Recognition of the elastase inhibitor AFLEI by an antibody Fv

A surface that mixes hydrocarbon with polar groups asks two things of a binder: to cover the nonpolar side chains closely, and to replace the hydrogen bonds that polar groups lose when water is displaced. The elastase inhibitor AFLEI from Aspergillus flavus presents such a site, with phenylalanine, leucine, valine and alanine set among acids and amides, mostly on helices and loops.

Target sequence: DPATCEKEAQFVKQELIGQPYTDAVANALQSNPIRVLHPGDMITMEYIASRLNIQVNENNEIISAHCA

Starting Fv: VH: QVQLVQSGAEVKKPGASVKVSCKGSGYTSRGYIMHWVRQAPGQRLEWIGEIFAGLGTAKYNQKFKGRVTLTVDISASTAYMELSSLRSEDTAVYYCARLEIVTIEEIWGQGTLVTVSS VL: DVVMTQSPLSLPVTPGEPASISCRSSQSLVNNEGFNLLNWYLQKPGQSPQLLIYGASNRASGVPDRFSGSGSGTDFTLKISRVEAEDVGVYYCMQSLQTPHTFGQGTKVEIK

Predicted starting complex, target first:
């Protein structure tokens, strides 16, 4: 559901930036699918409005989230 | 030392409802999942569901299909589990467990015995 | 539902000796990030469960290093290198990959 994804992306950006990504972060959310993006990942080109992308840095810290 | 304190034991008749509270001490962040788990006498642990305090969203074990409602009162640092249409097989100790989503720290309440008998 | 099967179900031990508990899941517990979503809990007599191991092999805060977890996919092991009297109770494995989260039958560890 795209609306769920947007709400959750905002929560992540507002509350979780700088925190470690854990499986519990993913399990807390209703978005499906959730894709974790690591530095250097090859990313497919398809757009999926309901997919929550969580970007992490090399230290596994959350730096961004968006729906695509 | 953070602890979860659950409401006291309940004795209920079949068909009634029960609402168990689970209160955290002090300030509680919104970044936690409250799990609810029960244990019938001599049986394994059984997951009932969970609620994410950050967004108030819940996931349920479909075995309980519509009989369970999970809520959180953020201002009171208290989570609730309500189980309706009680049956004798619902007799169990009910536990809450708080999982911090970024640190993976997990603490459990002391348990609440719910006895359902006619 | 993912079925979790523990063995043995009863494990009498002598203090100071090692103990090993097996847990098998009916399907792989590996998530998209390659982590195994398998926890171990101890429920001491008369107490609430407590988390010992998360992610198959990570000790929870405050858990002694005599506890270790290993395994991947569908087969997991909890080891206690030197059992102490305070380690008695029922040990459960639990998977958190899929809803509903499910527990094993439990392994009762007791002093013989």

HC and LC mark the binder's heavy and light chains, and residues with neither label belong to the target. Numbering runs sequentially along each chain. All structures and outcomes here are computed, so a difference in binding is a prediction rather than a measurement. Each variant is made from, and compared with, the best design so far, called the template.

Variant 1. HC leucine 55 to tyrosine, HC valine 102 to tyrosine and LC glutamate 33 to methionine together give a large predicted loss. In the template, HC Leu55 (CDR-H2) rests on Lys7, Glu8 and Phe11, HC Val102 (CDR-H3) meets Gln19 and Pro20, and LC Glu33 (CDR-L1) touches Val36 and hydrogen-bonds to His38. The variant cannot be placed reliably on the target, so its contacts cannot identify the cause.

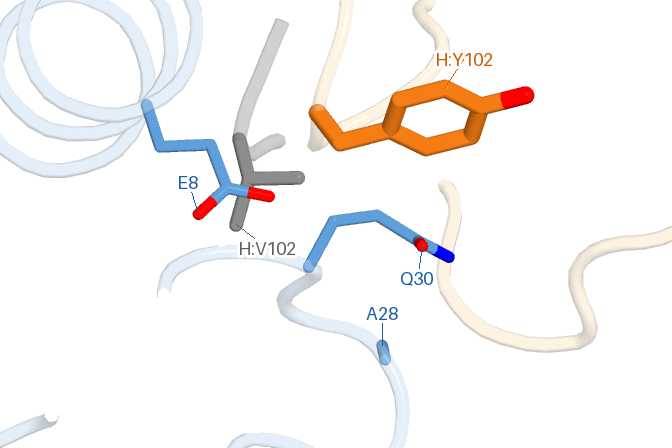
HC valine 102 to tyrosine, with Glu8, Ala28 and Gln30 and the old binder overlaid on the new pose; in close-ups the old side chain is gray, the new one orange and target residues blue. These views use one predicted model apiece and draw its polar contacts as dashes; some don't hold up in repeat predictions, and the text doesn't count them.

Variant 2. HC glycine 54 to valine, in CDR-H2, is predicted to impair binding severely. The glycine only grazes Phe11, yet with valine no dependable complex emerges. The loop may need a backbone conformation that glycine adopts easily, or may lack room for a branched side chain.

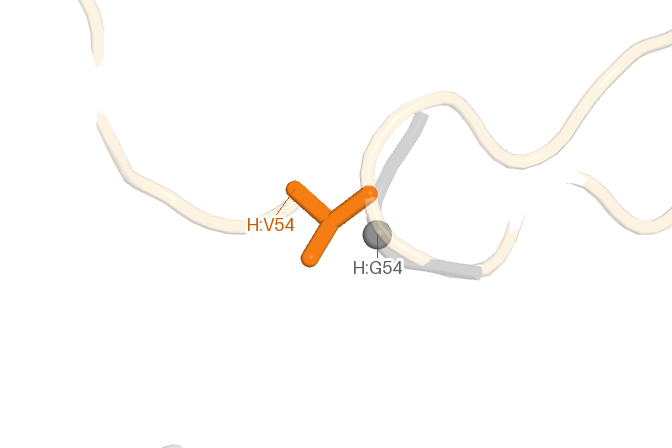
HC glycine 54 to valine, with the old binder overlaid on the new pose and no target residue near enough to draw.

Variant 3. With HC leucine 99 to alanine, HC isoleucine 104 to leucine and LC serine 96 to glutamine, predicted binding is weaker. In CDR-H3, HC Ala99 loses the leucine's contact with Ala24, while HC Leu104 stays against Thr22. In CDR-L3, LC Gln96 merely brushes Asn27, where serine made a backbone hydrogen bond. HC Thr57 also leaves Gln30, and any of these losses could contribute.

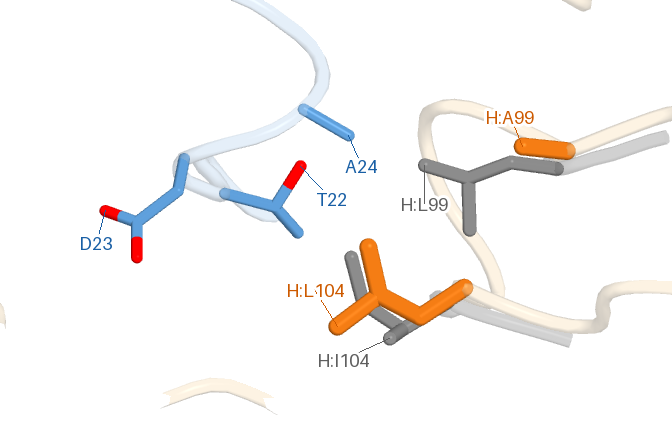
HC isoleucine 104 to leucine and HC leucine 99 to alanine, beside Thr22, Asp23 and Ala24.

Variant 4. HC glycine 31 to asparagine, in CDR-H1, is predicted to strengthen binding. Glycine has no consistent partner, whereas asparagine lightly touches Phe11, Glu15 and Leu16, although HC Leu55 loses Lys7. A small amide plausibly suits this boundary between nonpolar and charged surface, though such light contacts may not be the whole explanation. HC Asn31 enters the template.

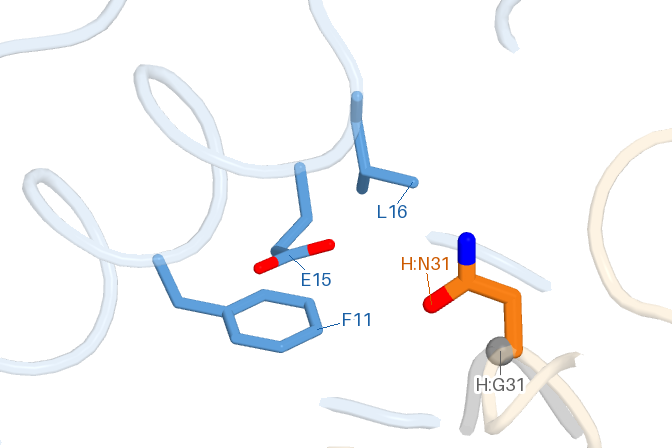
HC glycine 31 to asparagine, with Phe11, Glu15 and Leu16.

Variant 5. HC leucine 99 to threonine, LC asparagine 31 to serine and LC glutamate 33 to serine leave predicted binding about the same. HC Thr99 only just reaches Ala24, the CDR-L1 serines give up hydrogen bonds to Asp23 and His38, and HC Ile101 loses Ala28. New packing may compensate: HC Ile33 against Asn27, HC Ile104 against Ala24 and LC Phe35 against Tyr21. The template stands.

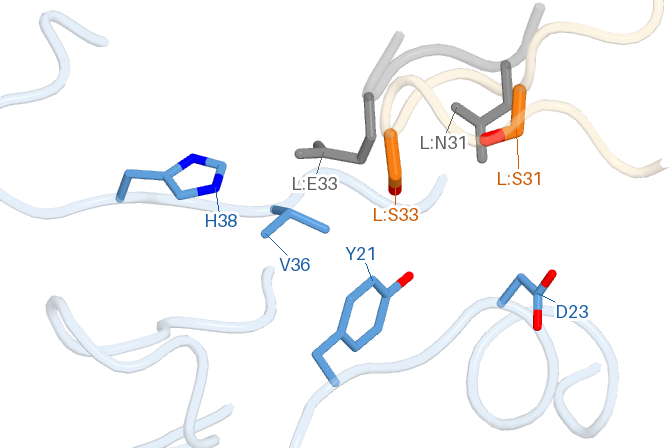
LC glutamate 33 to serine and LC asparagine 31 to serine, with Tyr21, Asp23, Val36 and His38.

Variant 6. The combination of HC asparagine 31 to glutamate, HC phenylalanine 52 to methionine and HC isoleucine 101 to methionine greatly underperforms in silico. In the template, HC Asn31 lies near Glu15, HC Phe52 (CDR-H2) spans Phe11 and Ala28, and HC Ile101 (CDR-H3) fits among Leu16, Ala24, Val25 and Ala28. The variant has no trustworthy pose. Flexible methionines may fill these spaces poorly, and glutamate may repel Glu15.

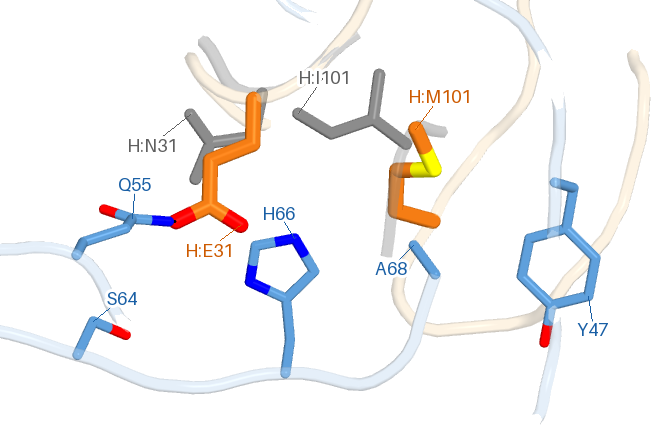
HC isoleucine 101 to methionine and HC asparagine 31 to glutamate, with Tyr47, Gln55 and His66 and the old binder overlaid on the new pose.

Variant 7. HC phenylalanine 52 to tryptophan with HC lysine 59 to serine is predicted to weaken binding sharply. This enlarges the ring facing Phe11 and Ala28, and removes a CDR-H2 lysine that lies along Gln30 and hydrogen-bonds to the backbone of Asn27 and Leu29. Serine is probably too short for that role, but the new pose is uncertain and the two effects are inseparable here.

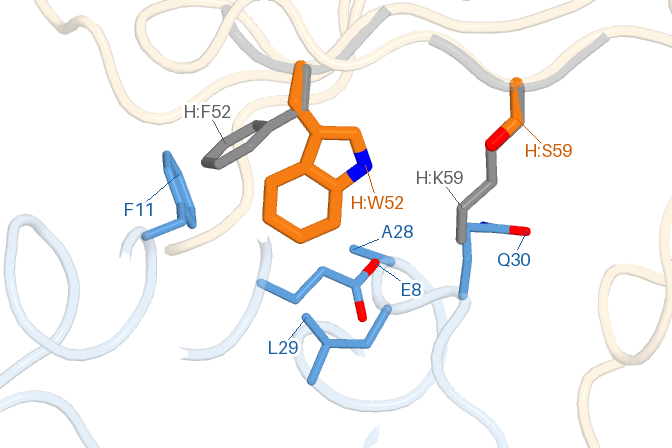
HC phenylalanine 52 to tryptophan and HC lysine 59 to serine, with Phe11, Ala28, Leu29 and Gln30 and the old binder overlaid on the new pose.

Variant 8. HC phenylalanine 52 to tyrosine and HC isoleucine 101 to glutamine produce a large predicted loss. Both put polar groups where the template presses hydrocarbon against Ala28 and its nonpolar neighbours. Burying a hydroxyl or amide without a partner is costly, which may explain the result, although no reliable pose is available to show it.

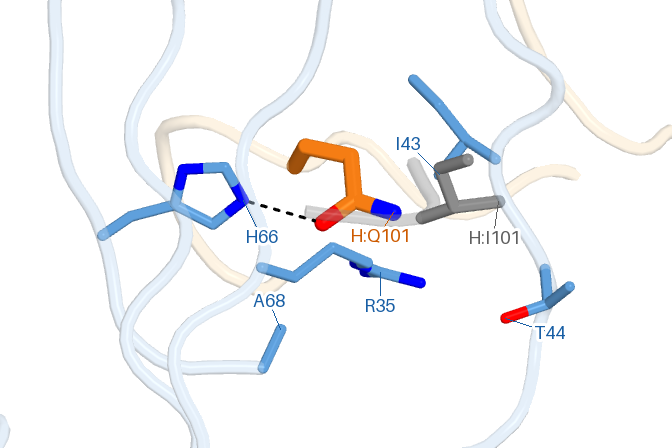
HC isoleucine 101 to glutamine, with Arg35, Ile43, Thr44 and His66 and the old binder overlaid on the new pose.

Variant 9. After HC asparagine 31 to leucine, HC leucine 99 to asparagine and LC glutamate 33 to leucine, predicted binding is far weaker. HC Leu31 sits more fully on Phe11 and Leu16, but HC Asn99 loses Ala24 and LC Leu33 loses Val36 and His38. Hydrogen bonds from HC Lys59 to Leu29 and from the HC Ile101 backbone to Thr22 also disappear. Extra packing in one place apparently cannot offset losses spread across the interface.

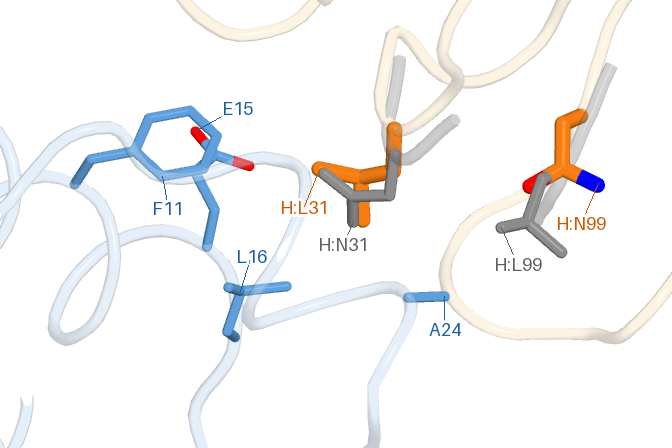
HC asparagine 31 to leucine and HC leucine 99 to asparagine, with Phe11, Glu15, Leu16 and Ala24.

Variant 10. The set of HC alanine 58 to threonine, LC serine 96 to threonine and LC histidine 101 to tyrosine outperforms the template in silico. HC Thr58 (CDR-H2) and LC Thr96 keep their backbone hydrogen bonds to Gln30 and Asn27, respectively. LC Tyr101 (CDR-L3) skims Asn27, where histidine had no lasting contact, while LC Glu33 loses its bond to His38. Branched threonines may steady the loops, and tyrosine offers greater reach, but no single change can be credited. All three are carried forward.

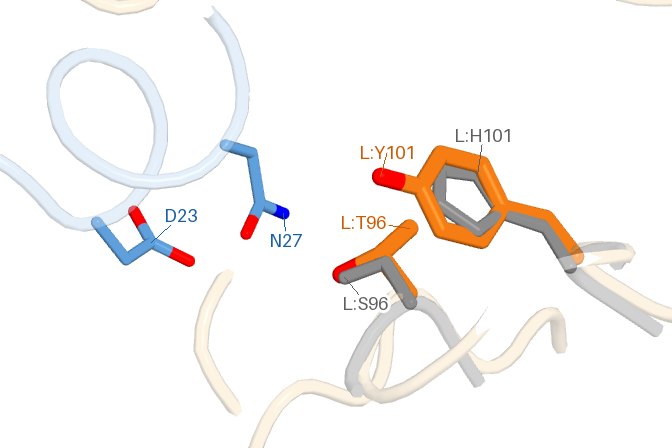
LC serine 96 to threonine and LC histidine 101 to tyrosine, with Asp23 and Asn27.

Variant 11. HC phenylalanine 52 to tryptophan, now alone, is predicted to impair binding greatly. The phenylalanine's fit against Phe11 and Ala28 gives way to a complex with no well-defined pose. The larger indole probably does not fit there, and could by itself account for variant 7.

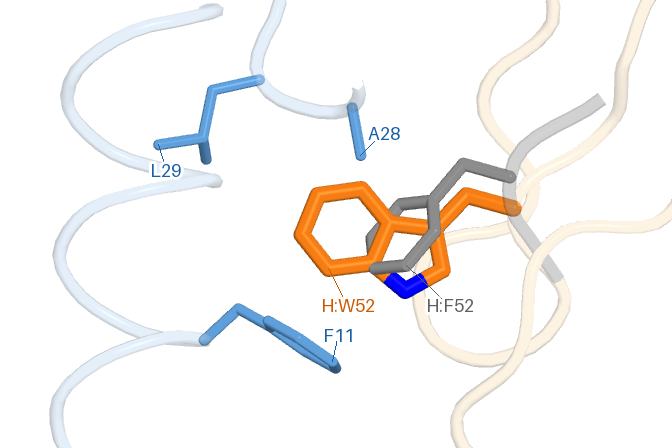
HC phenylalanine 52 to tryptophan, with Phe11, Ala28 and Leu29.

Variant 12. HC isoleucine 33 to leucine and HC isoleucine 104 to glutamate make little predicted difference. HC Leu33 (CDR-H1) retains the contact with Ala28. HC Glu104 keeps Thr22 and adds Ala24, but brings its negative charge close to Asp23. LC Glu33 regains its hydrogen bond to His38 as LC Thr96 loses its own to Asn27. Gains and costs may cancel, and neither change is kept.

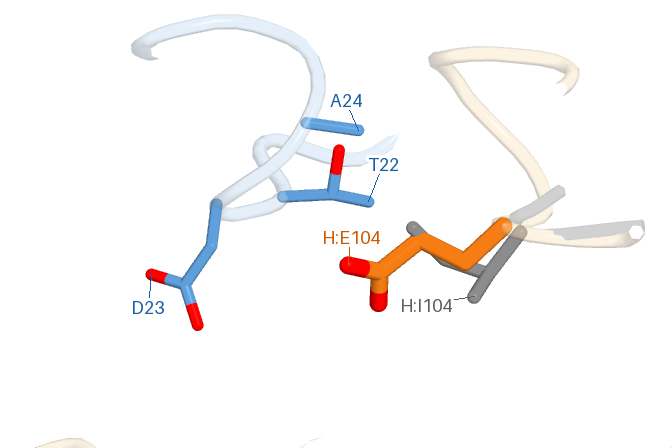
HC isoleucine 104 to glutamate, with Thr22, Asp23 and Ala24.

Variant 13. LC leucine 37 to threonine, in CDR-L1, roughly matches the template in silico. The shorter side chain scarcely reaches Asp23, while HC Leu55 picks up Lys7 and Glu8 and LC Glu33 bonds to His38. Leucine against an acid may offer little to lose. The template retains LC Leu37.

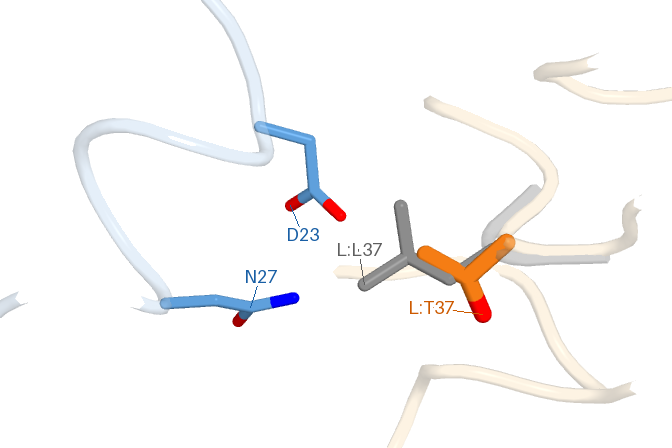
LC leucine 37 to threonine, with Asp23 and Asn27.

Variant 14. HC isoleucine 104 to glutamate with LC phenylalanine 35 to histidine yields a predicted gain. HC Glu104 again extends its packing from Thr22 to Ala24. LC His35 (CDR-L1) lies against Asp23 as phenylalanine does, but also hydrogen-bonds to it, as a ring with an NH donor can. Further bonds join LC Tyr101 to Asn27 and LC Glu33 to His38. Variant 12 hints that histidine matters more, though neither change is tested alone. Both join the template.

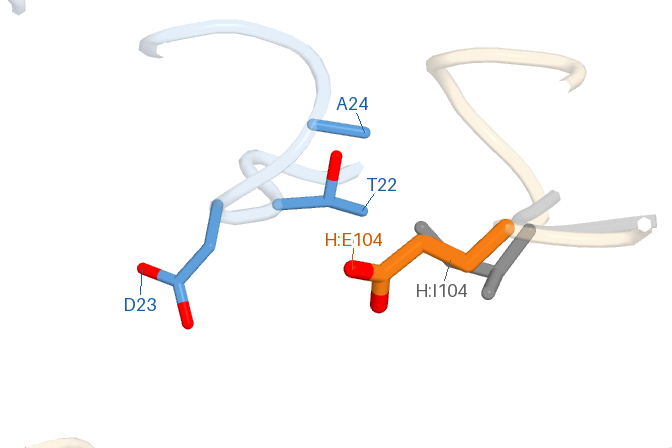
HC isoleucine 104 to glutamate, beside Thr22, Asp23 and Ala24.

Variant 15. HC leucine 55 to tyrosine is predicted to weaken binding. Leucine here packs only against Phe11, while tyrosine adds Lys7 and Glu8 and hydrogen-bonds to the latter, and HC Arg30 forms a salt bridge with Glu15. Farther along CDR-H2, however, HC Thr58 loses its backbone bond to Gln30, and HC Lys59 releases Leu29 and Gln30. The ring may win its local contacts by displacing the rest of the loop.

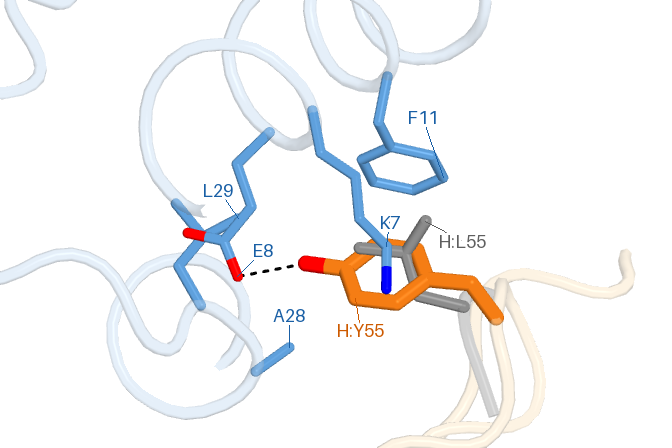
HC leucine 55 to tyrosine, with Lys7, Glu8, Phe11, Ala28 and Leu29.

Variant 16. With LC glutamate 33 to glycine and LC leucine 37 to serine, predicted binding is essentially unchanged. Their contacts with Val36, His38 and Asp23 vanish, along with some made by HC Lys59 and LC Thr96. In exchange, HC Arg30 pairs with Glu15, HC Leu55 reaches Lys7 and HC Glu104 bonds to the Ala24 backbone. These two LC side chains appear replaceable, but the template keeps them.

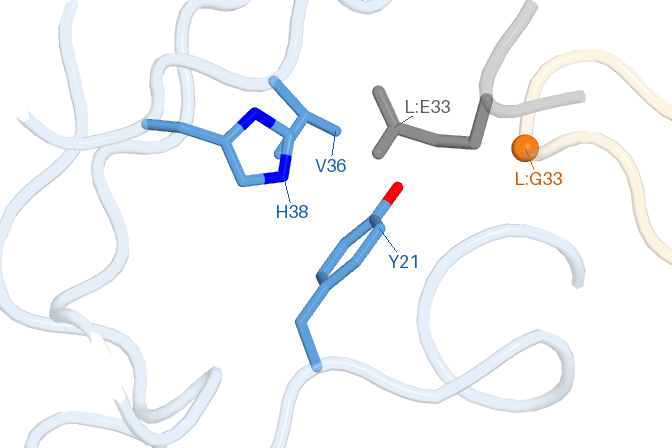
LC glutamate 33 to glycine, with Tyr21, Val36 and His38.

Variant 17. HC valine 102 to threonine is about neutral in silico. Similar in shape to valine, threonine stays against Gln19 and adds a hydrogen bond to it, while HC Glu104 trades packing on Ala24 for bonds to the backbone of Asp23 and Ala24. The new bonds may simply replace bonds to water. The change is not adopted.

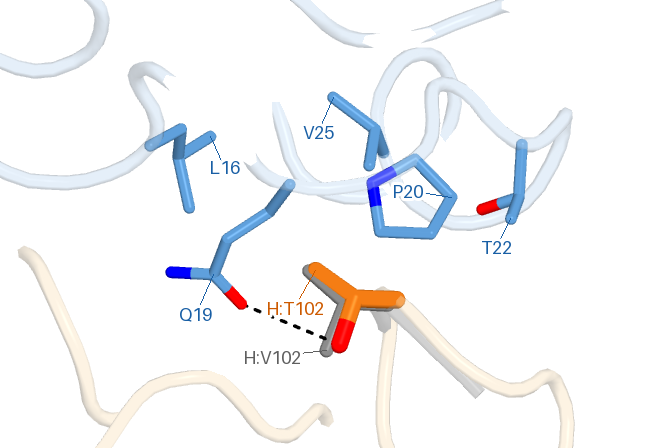
HC valine 102 to threonine, with Leu16, Gln19, Pro20, Thr22 and Val25.

Variant 18. LC asparagine 32 to isoleucine and LC glutamate 33 to leucine, both in CDR-L1, bring no clear predicted gain or loss. LC Ile32 gives up a faint contact with Ile34, and LC Leu33 keeps Val36 while exchanging the His38 bond for packing against Tyr21. The HC gains contacts at Lys7, Glu15 and Ala24 but loses others at Leu29 and Gln30. The exchange seems even, and the template stands.

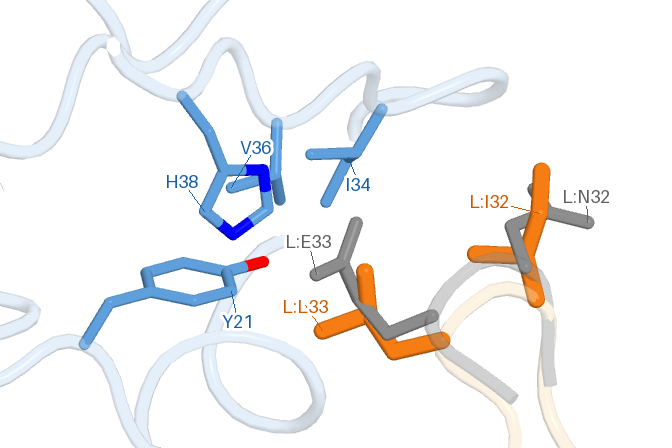
LC glutamate 33 to leucine and LC asparagine 32 to isoleucine, with Tyr21, Ile34, Val36 and His38.

The best design is variant 14, which differs from the start by HC Asn31, HC Thr58, HC Glu104, LC His35, LC Thr96 and LC Tyr101. Its interface is modelled with confidence, and its predicted binding is far stronger than that of the starting Fv.

Final Fv: VH: QVQLVQSGAEVKKPGASVKVSCKGSGYTSRNYIMHWVRQAPGQRLEWIGEIFAGLGTTKYNQKFKGRVTLTVDISASTAYMELSSLRSEDTAVYYCARLEIVTEEEIWGQGTLVTVSS VL: DVVMTQSPLSLPVTPGEPASISCRSSQSLVNNEGHNLLNWYLQKPGQSPQLLIYGASNRASGVPDRFSGSGSGTDFTLKISRVEAEDVGVYYCMQTLQTPYTFGQGTKVEIK

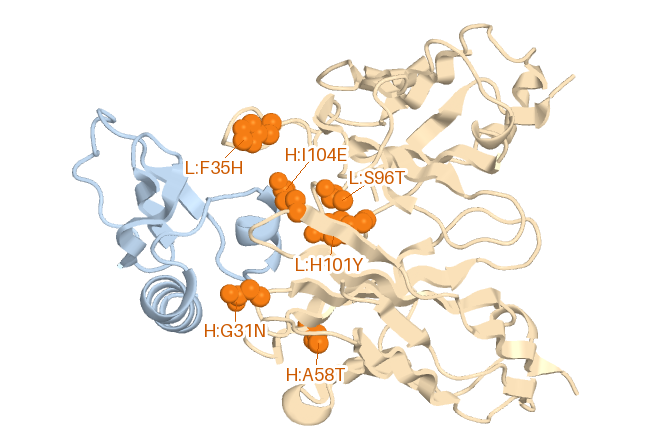
The final complex, with the target pale blue, the binder pale orange and side chains that differ from the start as orange spheres.

The predictions favor a closely fitted nonpolar core: HC Phe52 against Phe11 and Ala28, HC Ile101 among Leu16, Ala24, Val25 and Ala28, and a side chain at HC 99 that reaches Ala24. They disfavor added bulk near Phe11 in CDR-H2, where tryptophan at HC 52, valine at HC 54 and tyrosine at HC 55 each give a predicted loss alone. Other replacements at HC 52 and HC 101 also fare poorly, though only tested in combination.

Around this core, the predictions favor a small amide at HC 31 and hydrogen-bond partners for Asp23, Asn27 and Gln30. LC Asn31 and LC His35 serve Asp23, LC Thr96, LC Tyr101 and HC Lys59 serve Asn27, and HC Thr58 serves Gln30, while HC Glu104 covers Thr22 and Ala24. Apart from HC Asn31, support for these comes from grouped changes. LC 32, LC 33 and LC 37 appear more permissive, and HC 102 accepts valine or threonine. An added contact is a poor bargain in these models if it unsettles the loop that carries it.